Side-chain substitutions in a minibinder against the ferric uptake regulation protein

This site on the ferric uptake regulation protein from Pseudomonadota poses a problem of mixed chemistry. Its helices present tyrosine rings and aliphatic groups among charged side chains, many of them basic, and the neighboring strands and loops add exposed backbone. A binder has to cover the nonpolar surface while compensating the polar groups from which it displaces water.

Target sequence: MNELHDPSELKSMGLKATFPRLKILDIFRKAEIRHLSAEDVYRLLISENVDIGLATVYRVLTQFEQAGILSRSQFDNGKAVYELDDGDHHDHLVCSVCGKVVEFSDPEIEKRQSKVAKDNNFLLESHAMVLYGICGDCETRHRR

Starting binder, 64 residues: PMDEARRIEQAAARQNPRFNSGMMADVVAEARADVPDEEFSDNADMLDRIRRVLARRYGLYGIQ

Structure prediction before any mutation:
Amino acid sequence: MNELHDPSELKSMGLKATFPRLKILDIFRKAEIRHLSAEDVYRLLISENVDIGLATVYRVLTQFEQAGILSRSQFDNGKAVYELDDGDHHDHLVCSVCGKVVEFSDPEIEKRQSKVAKDNNFLLESHAMVLYGICGDCETRHRR
Amino acid sequence: PMDEARRIEQAAARQNPRFNSGMMADVVAEARADVPDEEFSDNADMLDRIRRVLARRYGLYGIQ
Repeated sequence: MNELHDPSELKSMGLKATFPRLKILDIFRKAEIRHLSAEDVYRLLISENVDIGLATVYRVLTQFEQAGILSRSQFDNGKAVYELDDGDHHDHLVCSVCGKVVEFSDPEIEKRQSKVAKDNNFLLESHAMVLYGICGDCETRHRR
Repeated sequence: PMDEARRIEQAAARQNPRFNSGMMADVVAEARADVPDEEFSDNADMLDRIRRVLARRYGLYGIQ
């Protein structure tokens, strides 16, 4: 559900609707790739002949993260990527060779996480899980 | 064309291979700390602020 499409939604999140904010939000809404770095956003703006500098891109991404419009993931390869925060928790598989990122959510893993918290007398509030491995394409190339 | 903030980020990464985009986001946030949103742009003053934060926080000097 893409309910964050109009200027009034930015305002309800405490953000004035500015041209950079509207344009960058539109980038995330239309992008075929869900996870975008600041460089990816900048390159997409250039491809649309939009003159917004990279420092401004970083500024807007941070504002959107703080407002809850985007979520930020930082992986071991040093790459920070952003995605629309649709309110669904999901976890990441990351290829340690090529950096491919796959989103997943598994109800059985969620059950086990809840059980671990309960067995240790924790009230589970949230989790973040990243699985590092080698994707099928890299595994095939590696064996050659 | 050559975006100056992009050039600065690339130069920082060449000096320190562990410098990453998450650190760059933090640098920009610190550089702008007392600049109103309506005045924020990639102007020369903002880029100089970014260079100063890179030097102060990471010891990355001489970035053009």

All structures here are computational predictions, and every outcome is calculated at the modelled interface rather than measured. Each variant is built on the best design so far, called the reference, and compared with it. Substitutions are always in the binder, and the starting design is the first reference.

G22→D, in helix 2, is strongly disfavored by the calculation. The glycine only grazes target R72, Q74 and A80, and with aspartate the binder cannot be placed reliably. There are therefore no new contacts to interpret, though one possibility is that a carboxylate here loses water without being well aligned to pair with target R72.

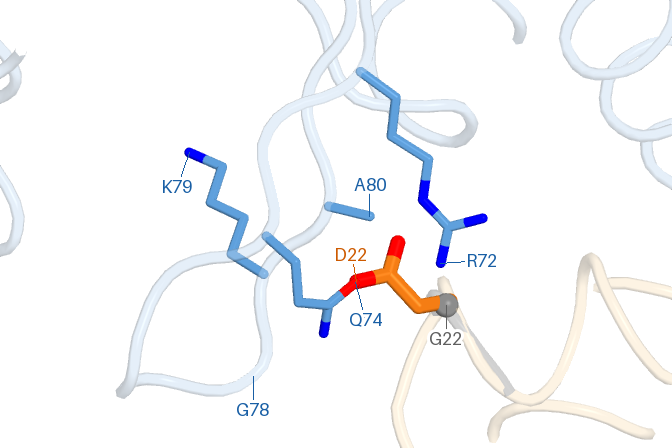
G22→D, overlaid on the reference pose near target R72, Q74, G78, K79 and A80, with the old side chain gray, the new one orange and target residues blue. These views use one predicted model apiece and draw its polar contacts as dashes; a bond that most other predictions lack is treated as absent in the text.

With A5→V and E9→L in helix 1, predicted affinity is much lower. In the reference, the alanine rests on target L54 and A55, and the glutamate lies against target Y58 and hydrogen-bonds to it. The variant has no dependable binding geometry. Crowding by the branched valine or loss of the hydrogen bond could each be responsible.

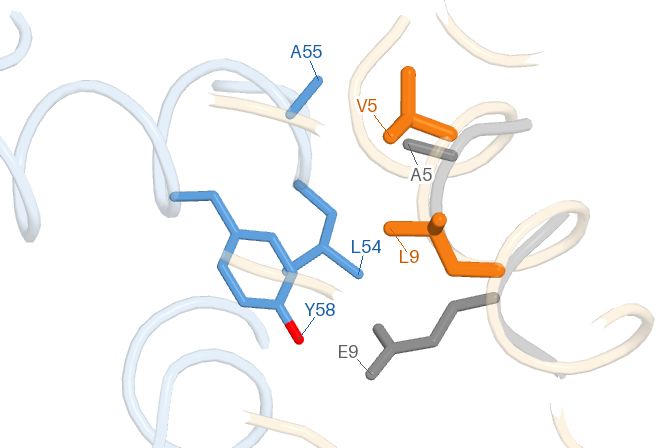
A5→V and E9→L, overlaid on the reference pose, with target L54, A55 and Y58.

R6→M, in helix 1, is favored by the calculation. The arginine lies against target E39, Y42 and L54 and forms a salt bridge with E39, but it also sits near the positive charge of target R43. Methionine covers the same residues with a flexible, neutral chain. Relief of the repulsion probably outweighs the lost salt bridge. This variant becomes the reference.

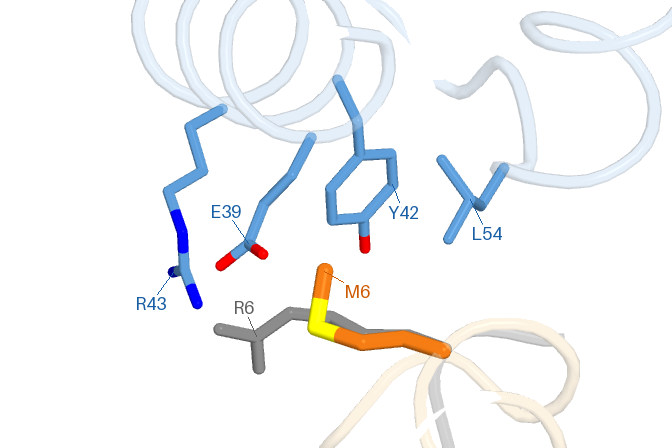
R6→M with target E39, Y42, R43 and L54.

Combining E9→M with the loop substitution D37→W gives much lower predicted affinity. Methionine gives up the hydrogen bond to target Y58 and hardly reaches the ring. The aspartate forms salt bridges with target R21 and R59 and a hydrogen bond to target Q63, whereas tryptophan lies on target G53 and L54 in a different binding pose. Removing polar anchors at separate places plausibly lets the binder shift.

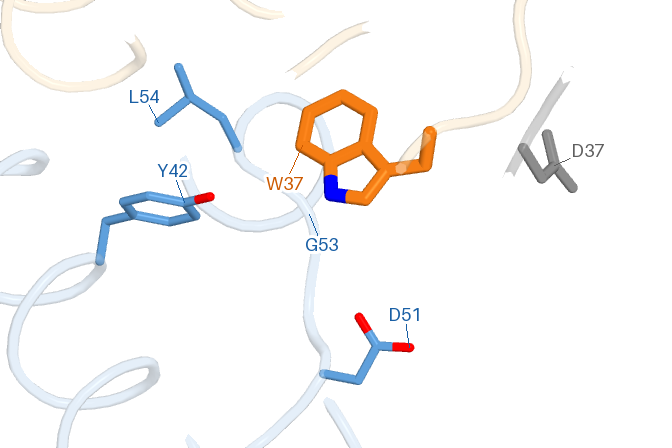
D37→W, with the reference binder overlaid on the variant's pose, near target Y42, D51, G53 and L54.

Predicted affinity is higher with N20→T and R32→D. Both asparagine and threonine at position 20, in the loop before helix 2, touch target G78. At position 32, in helix 2, an arginine pressed against target R59 gives way to an aspartate that forms a salt bridge with it. The backbone of binder V35 gains a hydrogen bond to the same arginine, while binder D37 loses its bond to target Q63. Removing the like-charge pair is a likely contributor, but the threonine may share the credit. Both substitutions join M6 in the reference.

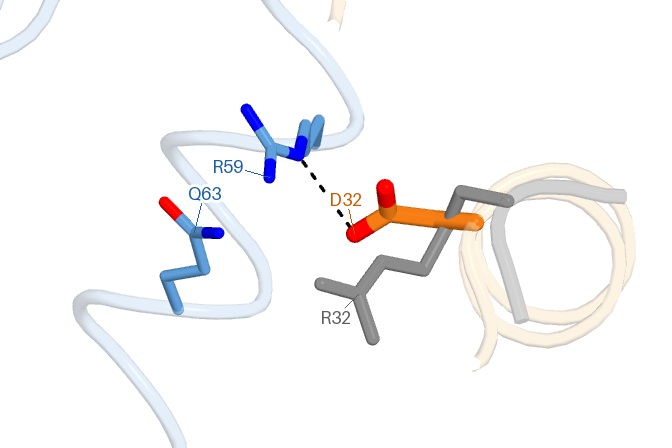
R32→D with target R59 and Q63.

The calculation disfavors T20→K with D37→L. Lysine keeps the contact with target G78. Leucine exchanges the salt bridges to target R21 and R59 for a backbone hydrogen bond to R21 and contact with target Q63, and binder E38 loses its salt bridge to target K16. Poorer charge pairing along this basic patch may explain the result, although a cost from lysine cannot be excluded.

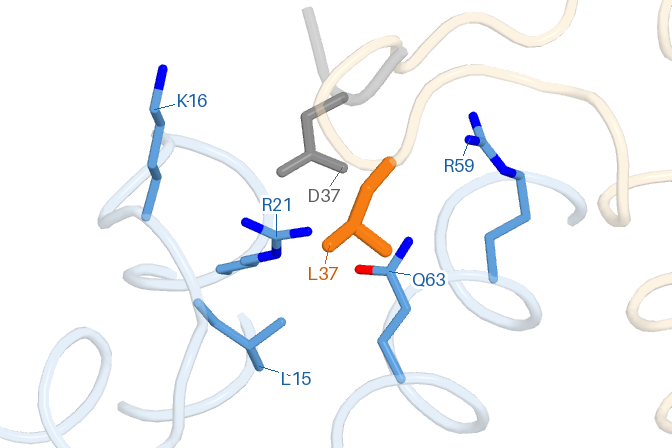
D37→L with target L15, K16, R21, R59 and Q63.

M6→A with D42→E leaves predicted affinity about the same. Alanine gives up methionine's packing and only brushes target L54. In the loop, glutamate keeps the aspartate's hydrogen bonds to the backbone of target L54 and A55 but loses those to target T56. New contacts, including binder A29 on target T62 and binder M46 on target R59, may compensate. The tolerance for alanine suggests that the earlier gain at position 6 owes more to removing arginine than to adding methionine.

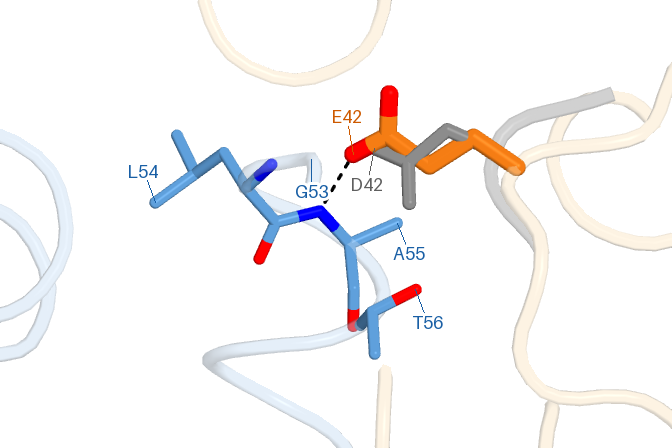
D42→E with target G53, L54, A55 and T56.

S21→N in helix 2, paired with E38→H in the following loop, is neither favored nor disfavored. Asparagine preserves serine's hydrogen bond to the backbone of target A80 and adds packing against target K79 and A80. Histidine loses the salt bridge to target K16 and finds no lasting partner. Either these changes matter little or they cancel.

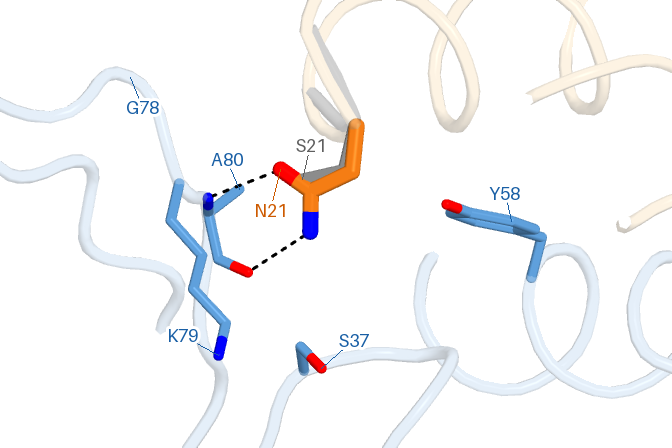
S21→N with target S37, Y58, G78, K79 and A80.

For E9→A with D26→S, predicted affinity is far lower. The glutamate's hydrogen bond and packing with target Y58 disappear, as does the salt bridge from the helix 2 aspartate to target R72. Neither replacement engages the target consistently. Each of these helices thus loses a polar attachment, and the cost cannot be divided between them.

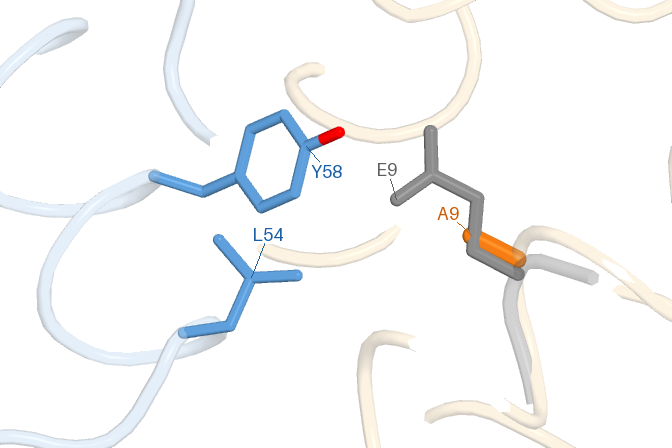
E9→A with target L54 and Y58.

D32→W makes little difference to predicted affinity. Tryptophan cannot form the salt bridge with target R59, but it lies against that arginine and hydrogen-bonds to it through the backbone. Nearby, the backbones of binder P36 and D37 gain bonds to target R59 and R21, respectively. A negative charge at position 32 therefore seems optional, and avoiding a positive one may matter more. The reference keeps aspartate.

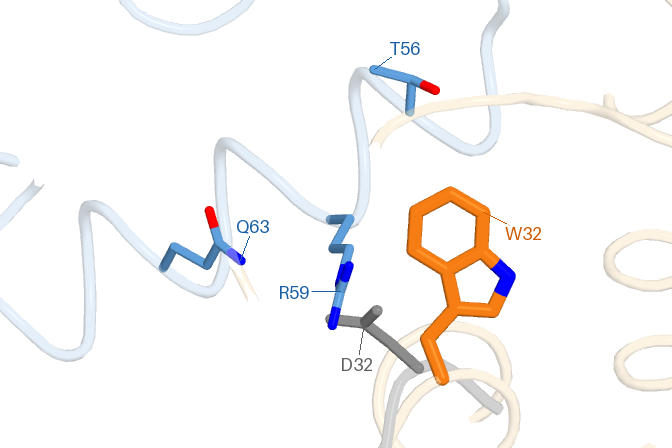
D32→W with target T56, R59 and Q63.

The calculation rates G22→Y with E38→W about level with the reference. Tyrosine retains the backbone hydrogen bond that glycine now makes to target R72, spreads over target R72, S73, Q74 and A80, and adds a main-chain bond with target G78. Tryptophan loses the salt bridge to target K16 and makes no stable contact. Since a large ring fits at position 22, the earlier result with aspartate probably reflects charge more than size.

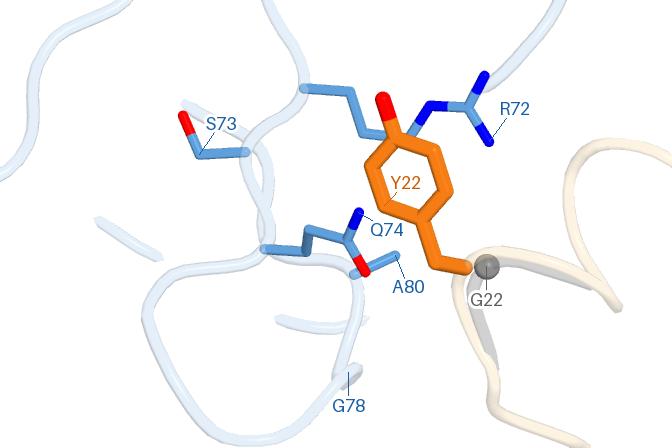
G22→Y with target R72, S73, Q74, G78 and A80.

The loop substitutions S41→N and D42→W lower predicted affinity. Serine only skims target T56, and asparagine has no steady partner. The larger change in contacts is at position 42, where aspartate bonds to the backbone of target L54, A55 and T56 and to the T56 side chain, as an acid capping the start of a helix would. Tryptophan makes only a glancing contact with target R59. Loss of this cap is the likelier cause, though it is not tested alone.

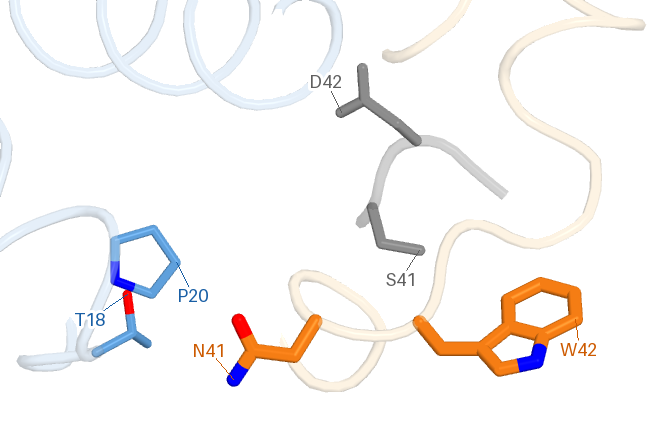
D42→W and S41→N, with the reference binder overlaid on the variant's pose, near target T18 and P20.

With E38→T alone, predicted affinity is essentially unchanged. The salt bridge to target K16 dwindles to a faint contact, while neighboring interactions rearrange and binder D32 gains a hydrogen bond to target Q63. As the histidine and tryptophan variants also suggest, this ion pair appears dispensable, perhaps because water competes well for both charges.

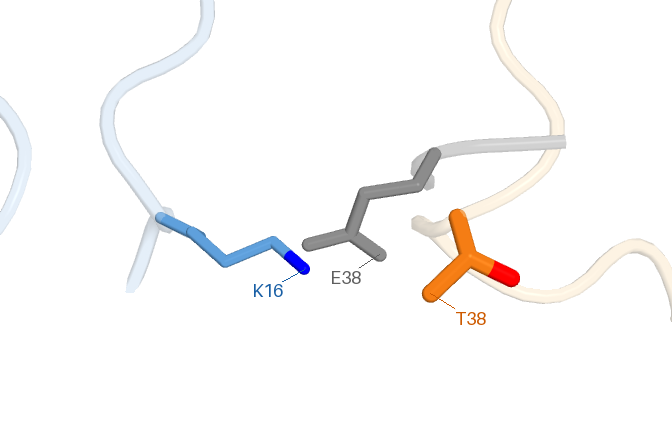
E38→T with target K16.

M24→R with E38→K is heavily disfavored by the calculation. In the reference, the helix 2 methionine lies on target Y58 and the glutamate pairs with target K16. No trustworthy pose emerges for the variant. Because position 38 tolerates several replacements, suspicion falls on placing a charge in the nonpolar contact with the tyrosine, but lysine could also be repelled by target K16.

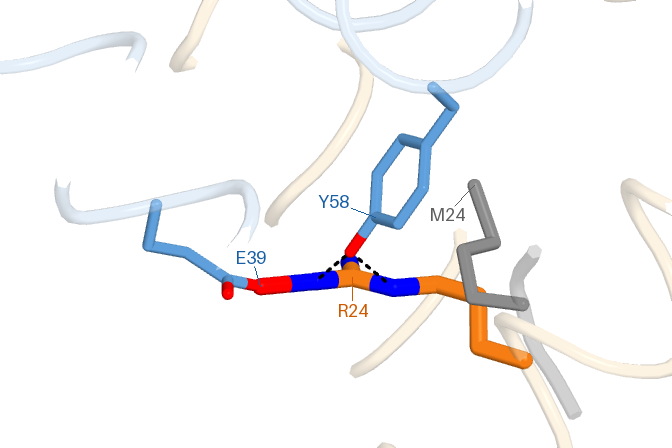
M24→R with target E39 and Y58.

The calculation is indifferent to P36→N. Proline and asparagine alike make only marginal contact with target R59. Binder F40 leaves target A55 and picks up target T18 and P20, which suggests that this loop can adjust and does not depend on proline's rigidity.

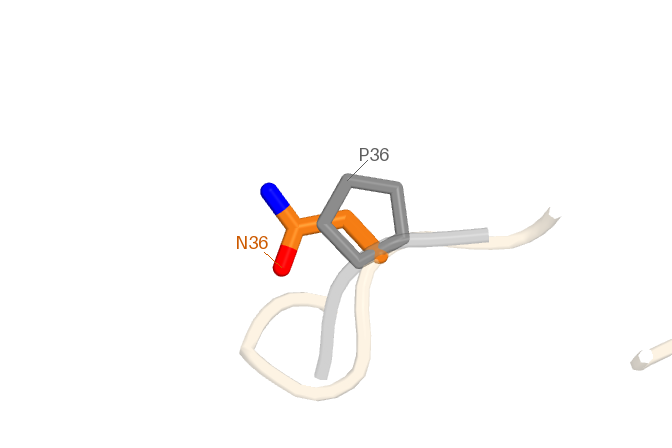
P36→N, with no target residue near enough to be drawn.

A25→I with F40→V lowers predicted affinity sharply. In helix 2, isoleucine keeps alanine's contact with target Y58 and also reaches target R72 and Y82, yet binder T20 loses its contact with target G78 and binder G22 its bond to target R72. In the loop, phenylalanine spans target A55, T56 and R59, of which valine touches only T56. The added bulk may displace helix 2, the missing ring may leave surface uncovered, or both.

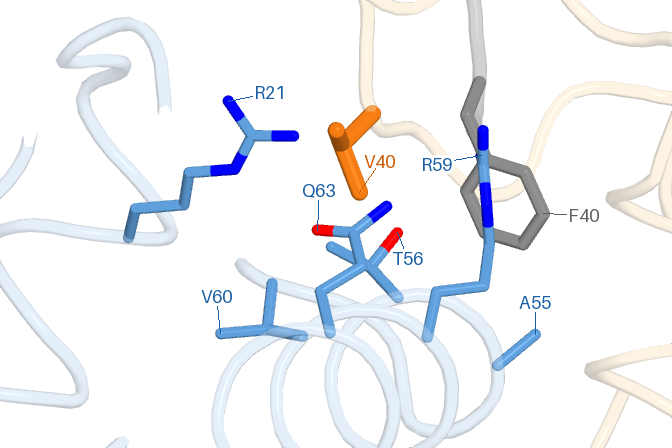
F40→V with target R21, A55, T56, R59, V60 and Q63.

On its own, E9→Y is disfavored by the calculation. Tyrosine replaces neither the hydrogen bond nor the packing that glutamate makes with target Y58, and binder D3 stops packing against target L54. Leucine, methionine and alanine at position 9 also appear only in disfavored variants, consistent with a need for an acceptor that can reach the target tyrosine's hydroxyl.

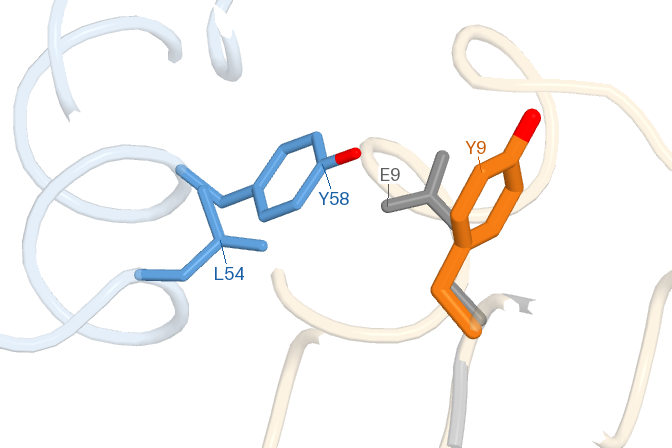
E9→Y with target L54 and Y58.

A5→Y gives far lower predicted affinity. The alanine methyl fits against target L54 and A55, and with tyrosine the calculation finds no convincing placement for the binder. Together with the earlier valine-containing variant, this suggests that helix 1 approaches the target too closely here for a larger side chain.

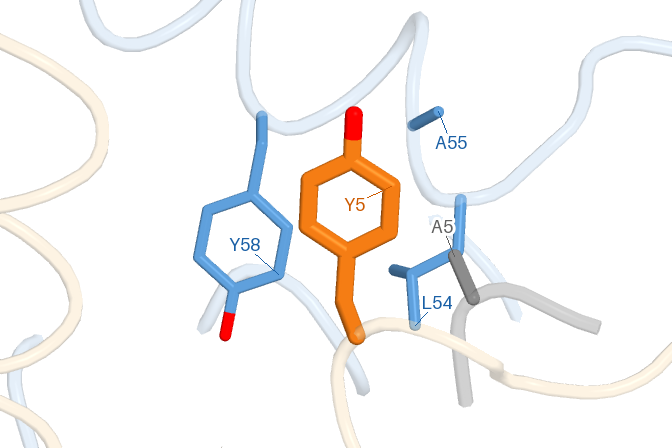
A5→Y with target L54, A55 and Y58.

Predicted affinity is lower for T20→L. Leucine touches target G78 just as threonine does, so the contacts do not explain the difference. Position 20 evidently matters, which is a reason not to assign the earlier paired outcomes wholly to positions 32 and 37.

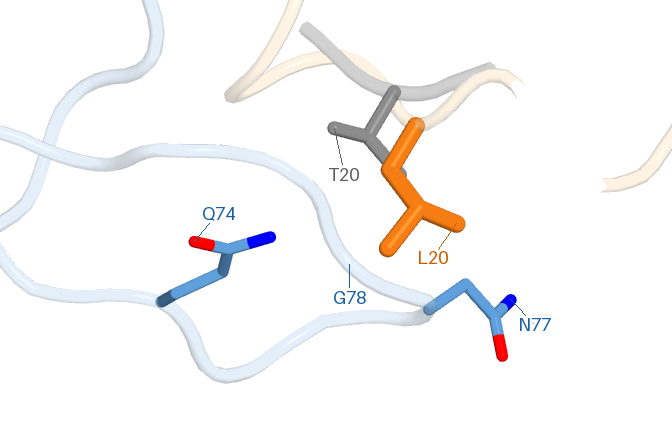
T20→L with target Q74, N77 and G78.

The best design overall carries R6→M, N20→T and R32→D. Its predicted affinity is much higher than that of the start, and its interface is modelled with confidence.

Final binder: PMDEAMRIEQAAARQNPRFTSGMMADVVAEADADVPDEEFSDNADMLDRIRRVLARRYGLYGIQ

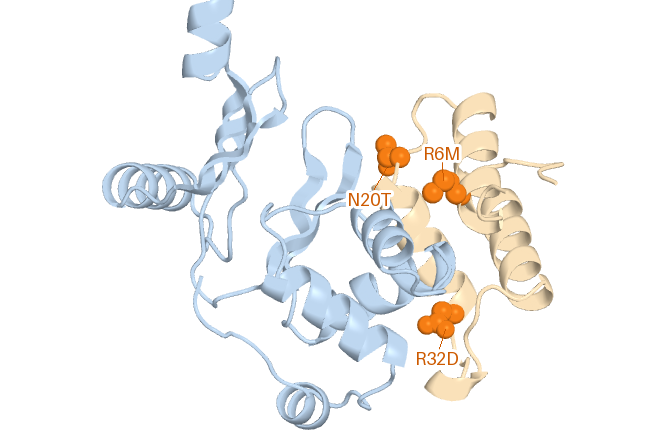
The final complex, with the target pale blue, the binder pale orange and the side chains that differ from the start shown as orange spheres.

The predictions favor a binder that fits closely along the target helix running through L54, A55, Y58 and R59. On the binder, the clearest preferences are a small alanine at position 5 and a glutamate at 9 to hydrogen-bond with target Y58. Paired substitutions point, less directly, to methionine at 24 and alanine at 25 against the same ring, a broad aromatic side chain at 40, and an acid at 42 to cap the target helix. Aspartates at 26 and 37, facing the target's arginines, also appear worth keeping.

The calculation further prefers a neutral side chain at binder position 6, threonine over leucine at 20, and aspartate or tryptophan at 32. Positions 21, 36 and 38 allow some variation, and 22 can accommodate tyrosine, although extra contacts alone do not ensure higher predicted affinity. The predictions argue against positive charges beside target R43 and R59, aspartate at binder position 22, bulk at position 5, and hydrophobic replacements for the acids at 9, 37 and 42.